Side-chain edits at the interface of an antibody Fv and a helix-turn-helix protein

The target, a helix-turn-helix domain-containing protein from Ktedonobacterales, is modelled with this sequence: MSQRRSDVVLAPVMQSGDVPLLLLTITQAAQRLNVSRSLLYDLVLSGEMVSIKIKKARRIPVAELEAFIQKQLQGGKDDE

The starting binder is an antibody Fv: VH: QVQLQQSGAEVMKPGASVKISCKGTGYTFTDYNIEWVKQRPGHGLERIGEIEPYDGTTNYNEKFRGKATFTADKSSKTAYMQLSSLTSEDSAVYYCARLNFRIGAFDYWGQGTSVTVSS VL: DVLMTQTPLSLPVSLGDQASISCRSSQSYDGNDLNNSLEWYLQKPGQSPKLLIYKVSNRASGVPDRFSGSGSGTDFTLKISRVEAEDLGVYYCFQELGSSMTFGGGTKLEIK

This is the structural model for those sequences.
Amino acid sequence: MSQRRSDVVLAPVMQSGDVPLLLLTITQAAQRLNVSRSLLYDLVLSGEMVSIKIKKARRIPVAELEAFIQKQLQGGKDDE
Amino acid sequence: QVQLQQSGAEVMKPGASVKISCKGTGYTFTDYNIEWVKQRPGHGLERIGEIEPYDGTTNYNEKFRGKATFTADKSSKTAYMQLSSLTSEDSAVYYCARLNFRIGAFDYWGQGTSVTVSS
Amino acid sequence: DVLMTQTPLSLPVSLGDQASISCRSSQSYDGNDLNNSLEWYLQKPGQSPKLLIYKVSNRASGVPDRFSGSGSGTDFTLKISRVEAEDLGVYYCFQELGSSMTFGGGTKLEIK
């Protein structure tokens, strides 16, 4: 059975030159979730928010923000 | 010991541009973001934005988009802020500060750079 | 932007007195997690700001235990249990609520 009745889709983060970003900085991800940068960083350190590294730069996939929100919405669902 | 050393005071004419430097020593420069803060008499402190020195990625307070431009040079361990199209509203002391994500705060500050725009 | 209102604007005290400085935000996104990013800074005369308190109540390294922070929701307080001459200056709060990152207007602590 599908675990999702609706998917969370975030509007693209736009940079100069109008190319949507797939990967966000800690600051950008925090802004998209409307939380502090240190809270977002704590989520990354705990493993609650998945991040990747490109060389030494830490980035949060937009898909991970969507998955994180979906997981929070599912916390009260009946199929628990 | 962590130090952020800023460039000296600037006296500028309206319409000019100015570039302020902030050199970070005593820590791994590329591991921390550099934040820029404006202080005008009577207006307190105002965040301008940040730069990640590792790859030059920036984030600006919307109020300063188009006014401030951040760059960084990893080899000289120096961050820069350029202010364009100067007006009297840009006369202020400008600080750089190191952002520590773990504590969520600006743990070390530069000494400040005074910019005076004379009309 | 979230506005941060500090009171009082000026706080004259005698040495050894307790001082209390308030910071109030114009919006609350209150859950416990959103409020863990309130800071206090002290700018002494002629100096740059220095971190005193982070995440509401945690003292930064080297900050004396006479400084304490508290609060939740929209209301936050910095207390100094016994004011010393070295405590003179302007105190700023800073709140980070996602896309809004703003300083309070400042409170000048003056010794009388």

Numbering runs sequentially along each chain, with no antibody scheme. Binder residues are marked heavy or light, and unmarked residues are the target's. All structures and binding effects here are predicted by computation rather than measured.

The site spans helical segments around T27 and R37, adjoining loops, and a strand bearing A57 and R59. Initially, R37 forms salt bridges with heavy E35, heavy E50 and light E96, and lies against heavy L99, heavy F101 and light M101. CDR-H2 reaches T25, T27, Q31 and the strand, while light K55 pairs with D42. The starting design is the current lead until a variant surpasses it.

The first variant changes L to F at heavy position 99 and I to R at heavy position 103, and the model reports improved binding. Both lie in CDR-H3. Heavy F99 rests against R37 as the leucine did, and its ring may better suit the flat, cationic guanidinium group. Heavy position 103 has no steady contact before or after, although its contribution cannot be separated. Both edits carry forward.

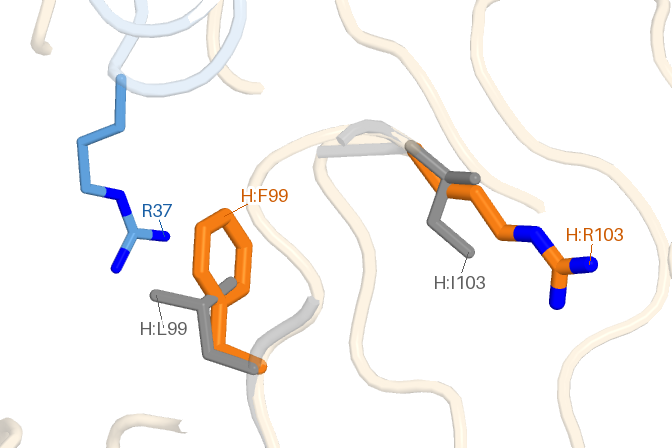
Heavy L to F at 99 and I to R at 103 are shown with target R37, with old side chains gray, new ones orange and target residues blue. Throughout, dashed lines are the polar contacts of just the one model drawn; the text counts only contacts that most of the models share.

Changing N to R at heavy position 59 and E to D at light position 96 is likely, relative to the current lead, to be highly detrimental to binding. Heavy R59 keeps the hydrogen bond to Q31 but loses the packing against T27. In CDR-L3, light D96 retains the salt bridge to R37 but not the hydrogen bond to its backbone, plausibly because aspartate is one carbon shorter. Neither edit is kept.

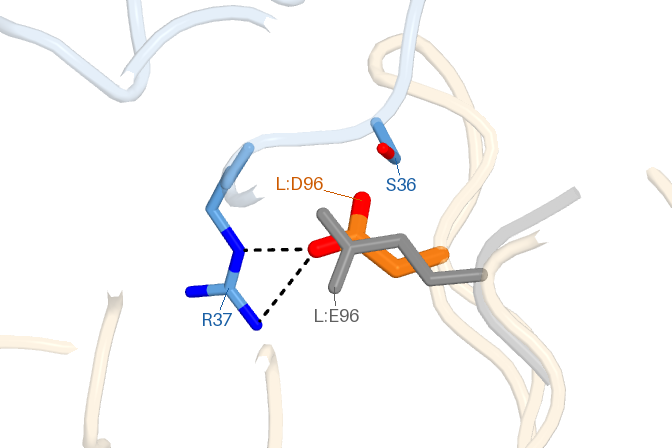
Light E to D at 96 is shown with target S36 and R37.

The pairing of G to N at heavy position 104 with L to F at light position 34 has a roughly neutral influence on predicted binding. Where glycine only grazed S38, heavy N104 packs against it and hydrogen bonds to the backbones of R37 and S38. In CDR-L1, light F34 loses the leucine's contact with L39. Gain and loss may cancel, and the current lead stands.

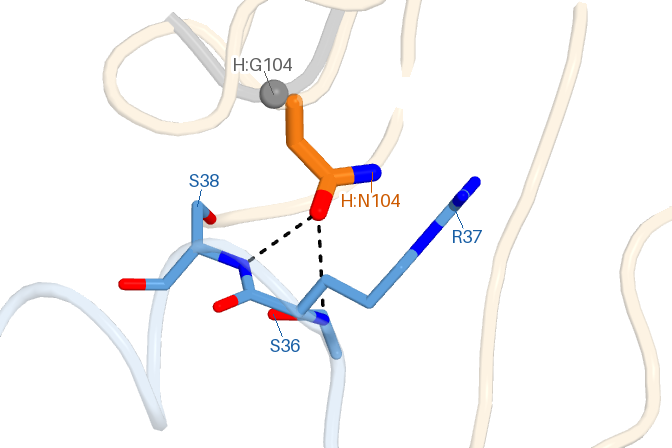
Heavy G to N at 104 is shown with target S36, R37 and S38.

For E to D at heavy position 52 with S to R at light position 99, computed binding is essentially unaltered. The shorter acid in CDR-H2 loses its salt bridge to R59, while light R99 lies against Q31 as the serine did. That bridge seems dispensable, unless the arginine compensates. The edits are set aside.

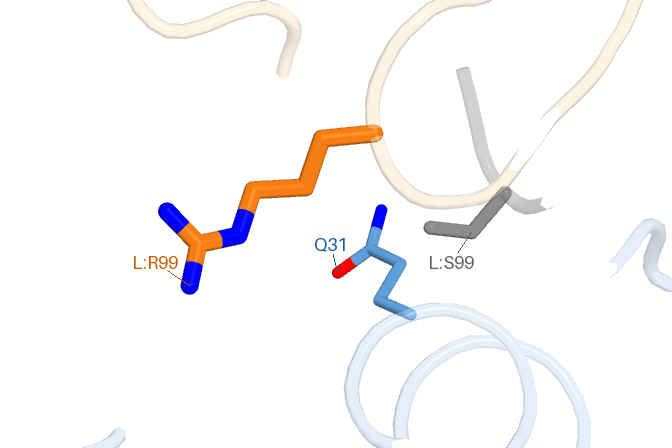
Light S to R at 99 is shown with target Q31, the old binder laid onto the new pose.

With N to T at heavy position 59 and E to Q at light position 96, predicted binding deteriorates. Heavy T59 exchanges the packing on T27 and the hydrogen bond to Q31 for glancing contacts. Light Q96 still meets S36 but loses its hold on R37, suggesting that glutamate's length is insufficient without its charge. A new contact between light L97 and V35 does not make up the difference, and the variant is dropped.

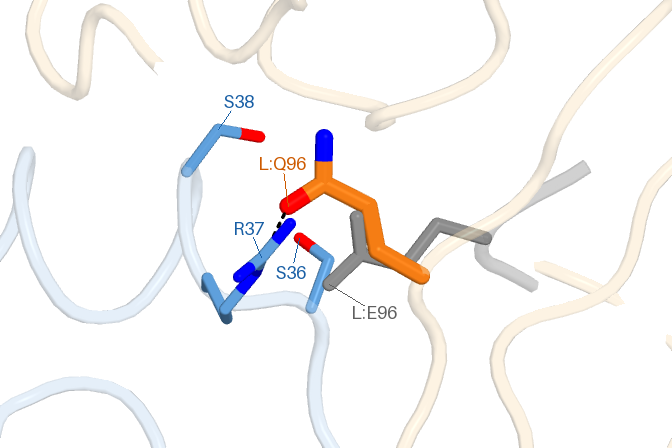
Light E to Q at 96 is shown with target S36, R37 and S38.

The next variant tries E to D at heavy position 50 and F to N at heavy position 101; binding drops, according to the model. Heavy D50 still pairs with R37 but no longer packs against or hydrogen bonds to T27. The phenylalanine spanned I26, R37 and Y41, whereas the small, polar heavy N101 reaches only Y41. Heavy N59 also loses its bond to Q31. Either edit could be responsible, and neither is retained.

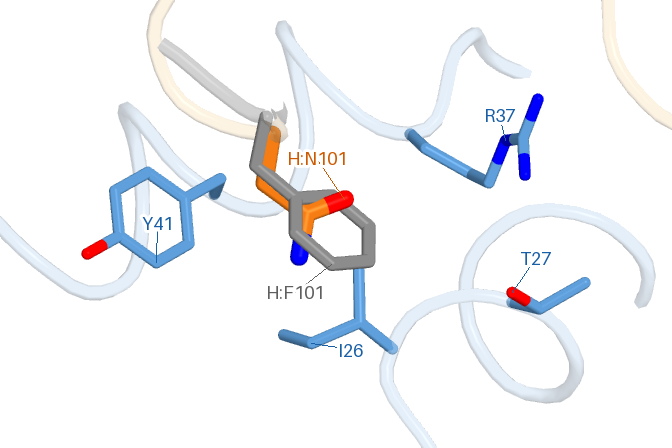
Heavy F to N at 101 is shown with target I26, T27, R37 and Y41.

For T to V at heavy position 57 and R to K at heavy position 102, the model returns improved binding. The partners are unchanged, with heavy V57 against T25 and heavy K102 against Y41, while light S37 gains a hydrogen bond to S38. Replacing a hydroxyl with a methyl may improve the fit on T25, but the contacts do not clearly explain the gain. This variant becomes the current lead.

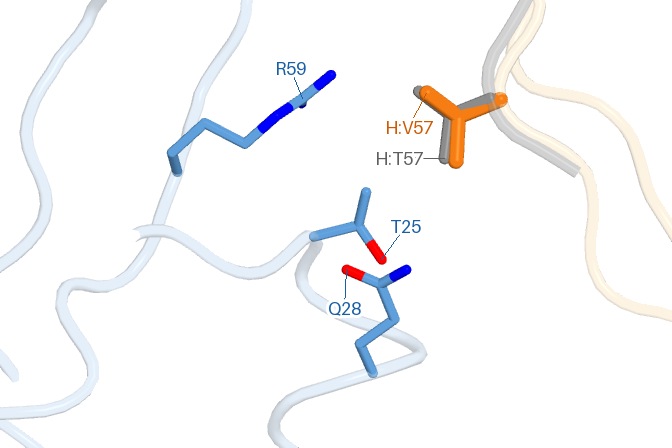
Heavy T to V at 57 is shown with target T25, Q28 and R59.

Changing F to T at heavy position 99 and G to V at heavy position 104 is expected to be strongly detrimental to binding. Heavy T99 loses the contact with R37, perhaps being too small to cover it as leucine and phenylalanine do, and heavy V104 finds no steady partner. Light S37 loses its bond to S38, although heavy D31 gains a salt bridge to K56 and heavy Y54 a contact with target K55. The current lead is unchanged.

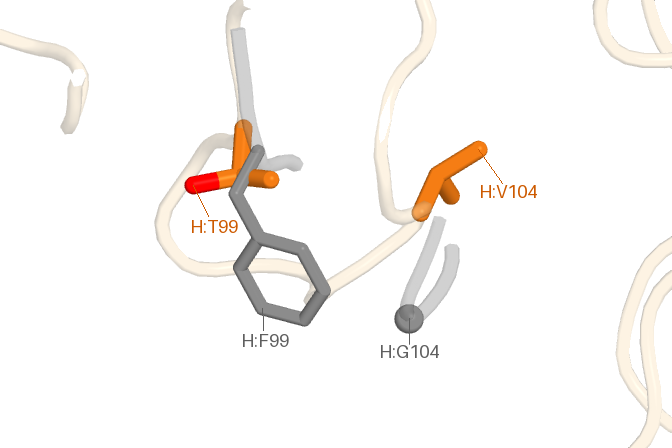
Heavy G to V at 104 and F to T at 99 are shown with the old binder laid onto the new pose and no target residue close enough to draw.

Combining F to K at heavy position 99 with E to I at light position 96 strongly disfavors binding in the model. No reliable pose emerges, so the new contacts are unknown. Both original residues met R37, and adding a positive charge while removing an acid probably makes its surroundings inhospitable. Both edits are discarded.

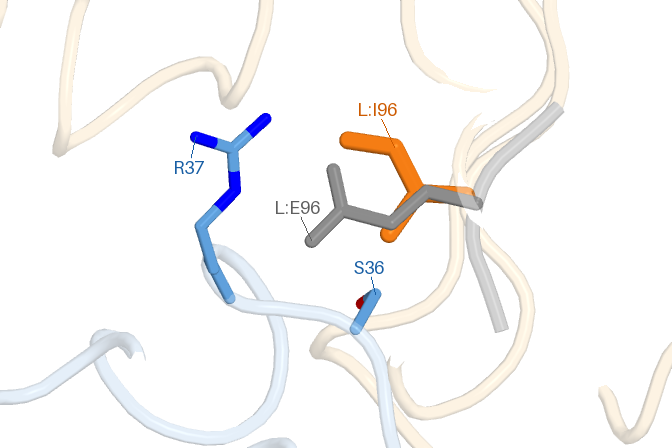
Light E to I at 96 is shown with target S36 and R37, the variant laid onto the earlier design's pose.

For N to Q at heavy position 59 with S to Y at light position 37, computed binding is much weaker. Heavy Q59 stays against T27 but loses the hydrogen bond to Q31. Light Y37 trades the serine's bond to S38 for one to D42 and packs against S36, S38 and L39. The lost bonds or the ring's bulk may outweigh these additions, and the current lead remains.

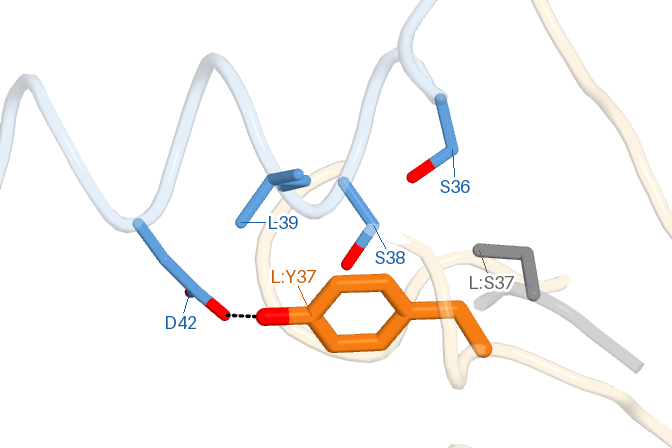
Light S to Y at 37 is shown with target S36, S38, L39 and D42.

With D to E at heavy position 55 and K to M at heavy position 102, predicted binding holds about steady. Heavy E55 gives up the salt bridge to R59 and only brushes that residue and A57. Heavy M102 lies against Y41 as lysine and arginine did, suggesting that this contact uses a long side chain more than a charge. Neither edit is adopted.

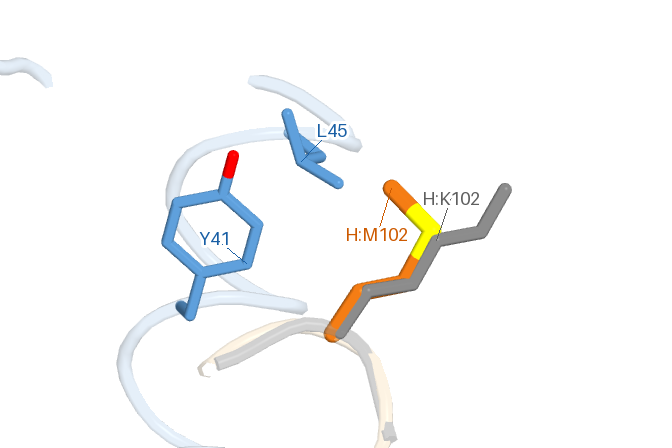
Heavy K to M at 102 is shown with target Y41 and L45.

Another variant tries D to N at heavy position 55 and S to R at light position 99; modelled binding stays about level. Heavy N55 likewise loses the bridge to R59, while light R99 turns a marginal touch on Q31 into packing and a hydrogen bond. The two results at heavy position 55 suggest that its salt bridge adds little. The current lead is retained.

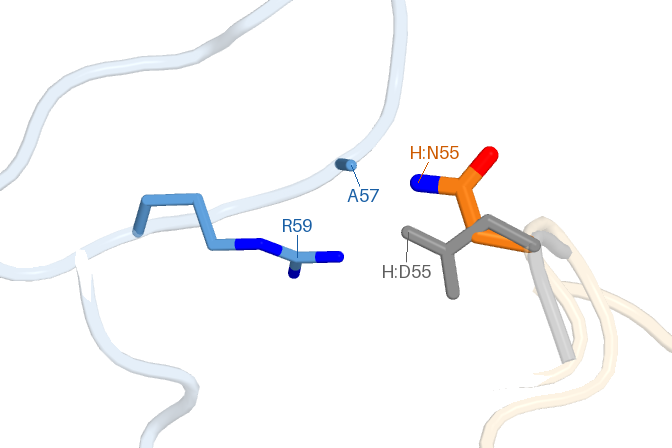
Heavy D to N at 55 is shown with target A57 and R59.

For E to Q at light position 96 and G to I at light position 98, the model reports severely impaired binding. Light Q96 hydrogen bonds to R37 but lacks the salt bridge and packing. Light I98 loses the glycine's backbone-to-backbone hydrogen bond with V35 and merely skims N34, perhaps because a branched side chain prevents close approach. Heavy K102 also leaves Y41, and light S37 loses its bond to S38. The variant is dropped.

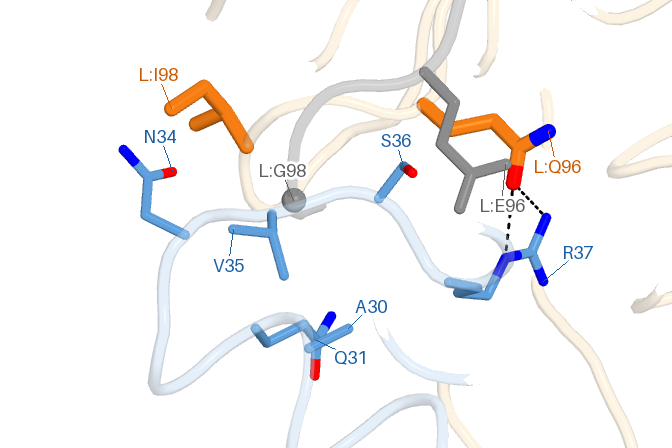
Light G to I at 98 and E to Q at 96 are shown with target A30, Q31, N34, V35, S36 and R37.

Within CDR-H2, Y to E at heavy position 54 together with D to M at heavy position 55 favors predicted binding. Heavy E54 preserves the tyrosine's packing on K56 and A57, and its charge may suit this basic stretch, though no salt bridge appears. Heavy M55 exchanges the bridge to R59 for nonpolar contact with A57, and light S37 loses its bond to S38. Neither edit can be credited alone, and both enter the current lead.

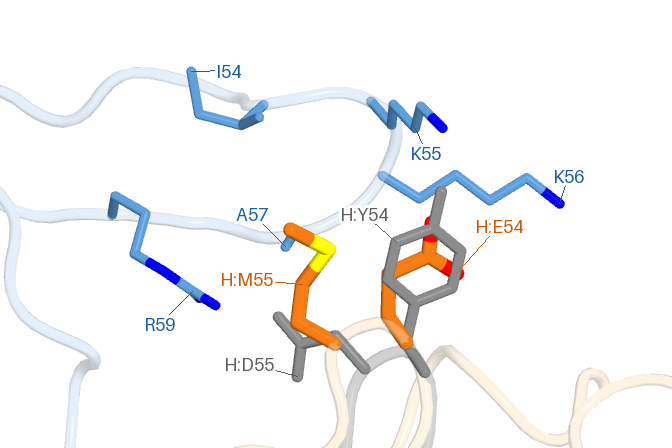
Heavy Y to E at 54 and D to M at 55 are shown with target I54, K55, K56, A57 and R59.

Changing E to D at heavy position 54 and G to Y at heavy position 104 is predicted to be very detrimental to binding. The shorter heavy D54 loses K56 and scarcely reaches A57. Heavy Y104, replacing a glycine that hardly met the target, packs against S38 and Y41 and hydrogen bonds to D42. Since asparagine seemed tolerated there, the cost may lie in the larger ring or in the lost CDR-H2 packing. Neither edit is kept.

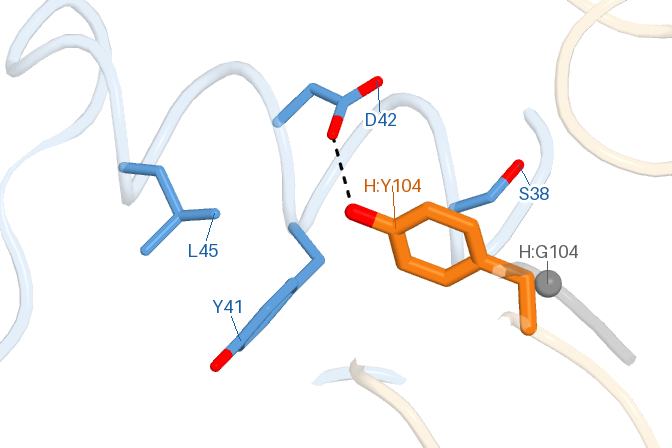
Heavy G to Y at 104 is shown with target S38, Y41, D42 and L45.

The best design overall carries six heavy-chain edits: Y to E at 54, D to M at 55, T to V at 57, L to F at 99, R to K at 102 and I to R at 103. Its interface is confidently modelled, and its predicted binding is far better than that of the starting design.

Its sequence is: VH: QVQLQQSGAEVMKPGASVKISCKGTGYTFTDYNIEWVKQRPGHGLERIGEIEPEMGVTNYNEKFRGKATFTADKSSKTAYMQLSSLTSEDSAVYYCARFNFKRGAFDYWGQGTSVTVSS VL: DVLMTQTPLSLPVSLGDQASISCRSSQSYDGNDLNNSLEWYLQKPGQSPKLLIYKVSNRASGVPDRFSGSGSGTDFTLKISRVEAEDLGVYYCFQELGSSMTFGGGTKLEIK

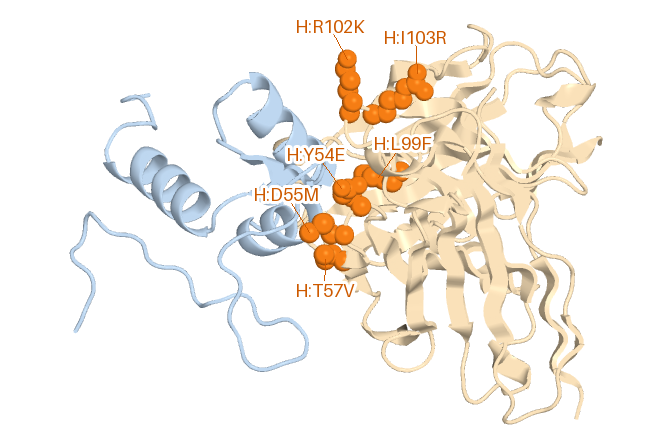
The whole final complex is shown with the target pale blue, the binder pale orange and the side chains that differ from the start as orange spheres.

The predictions favor a binder that surrounds R37 with both acids and large hydrophobic groups: glutamates at heavy 35, heavy 50 and light 96, phenylalanines at heavy 99 and 101, and methionine at light 101. Around this core they favor asparagine at heavy 59 to span T27 and Q31, valine at heavy 57 against T25, a long side chain at heavy 102 against Y41, and glutamate with methionine at heavy 54 and 55 along K56 and A57. Individual salt bridges to target R59 appear less important. Because the edits come in pairs, these assignments remain inferences. With that reservation, the predictions argue against replacing light E96 or heavy N59, putting small polar or positive residues in place of the rings beside R37, and adding bulky side chains at heavy 104, light 37 or light 98, even where they create new contacts.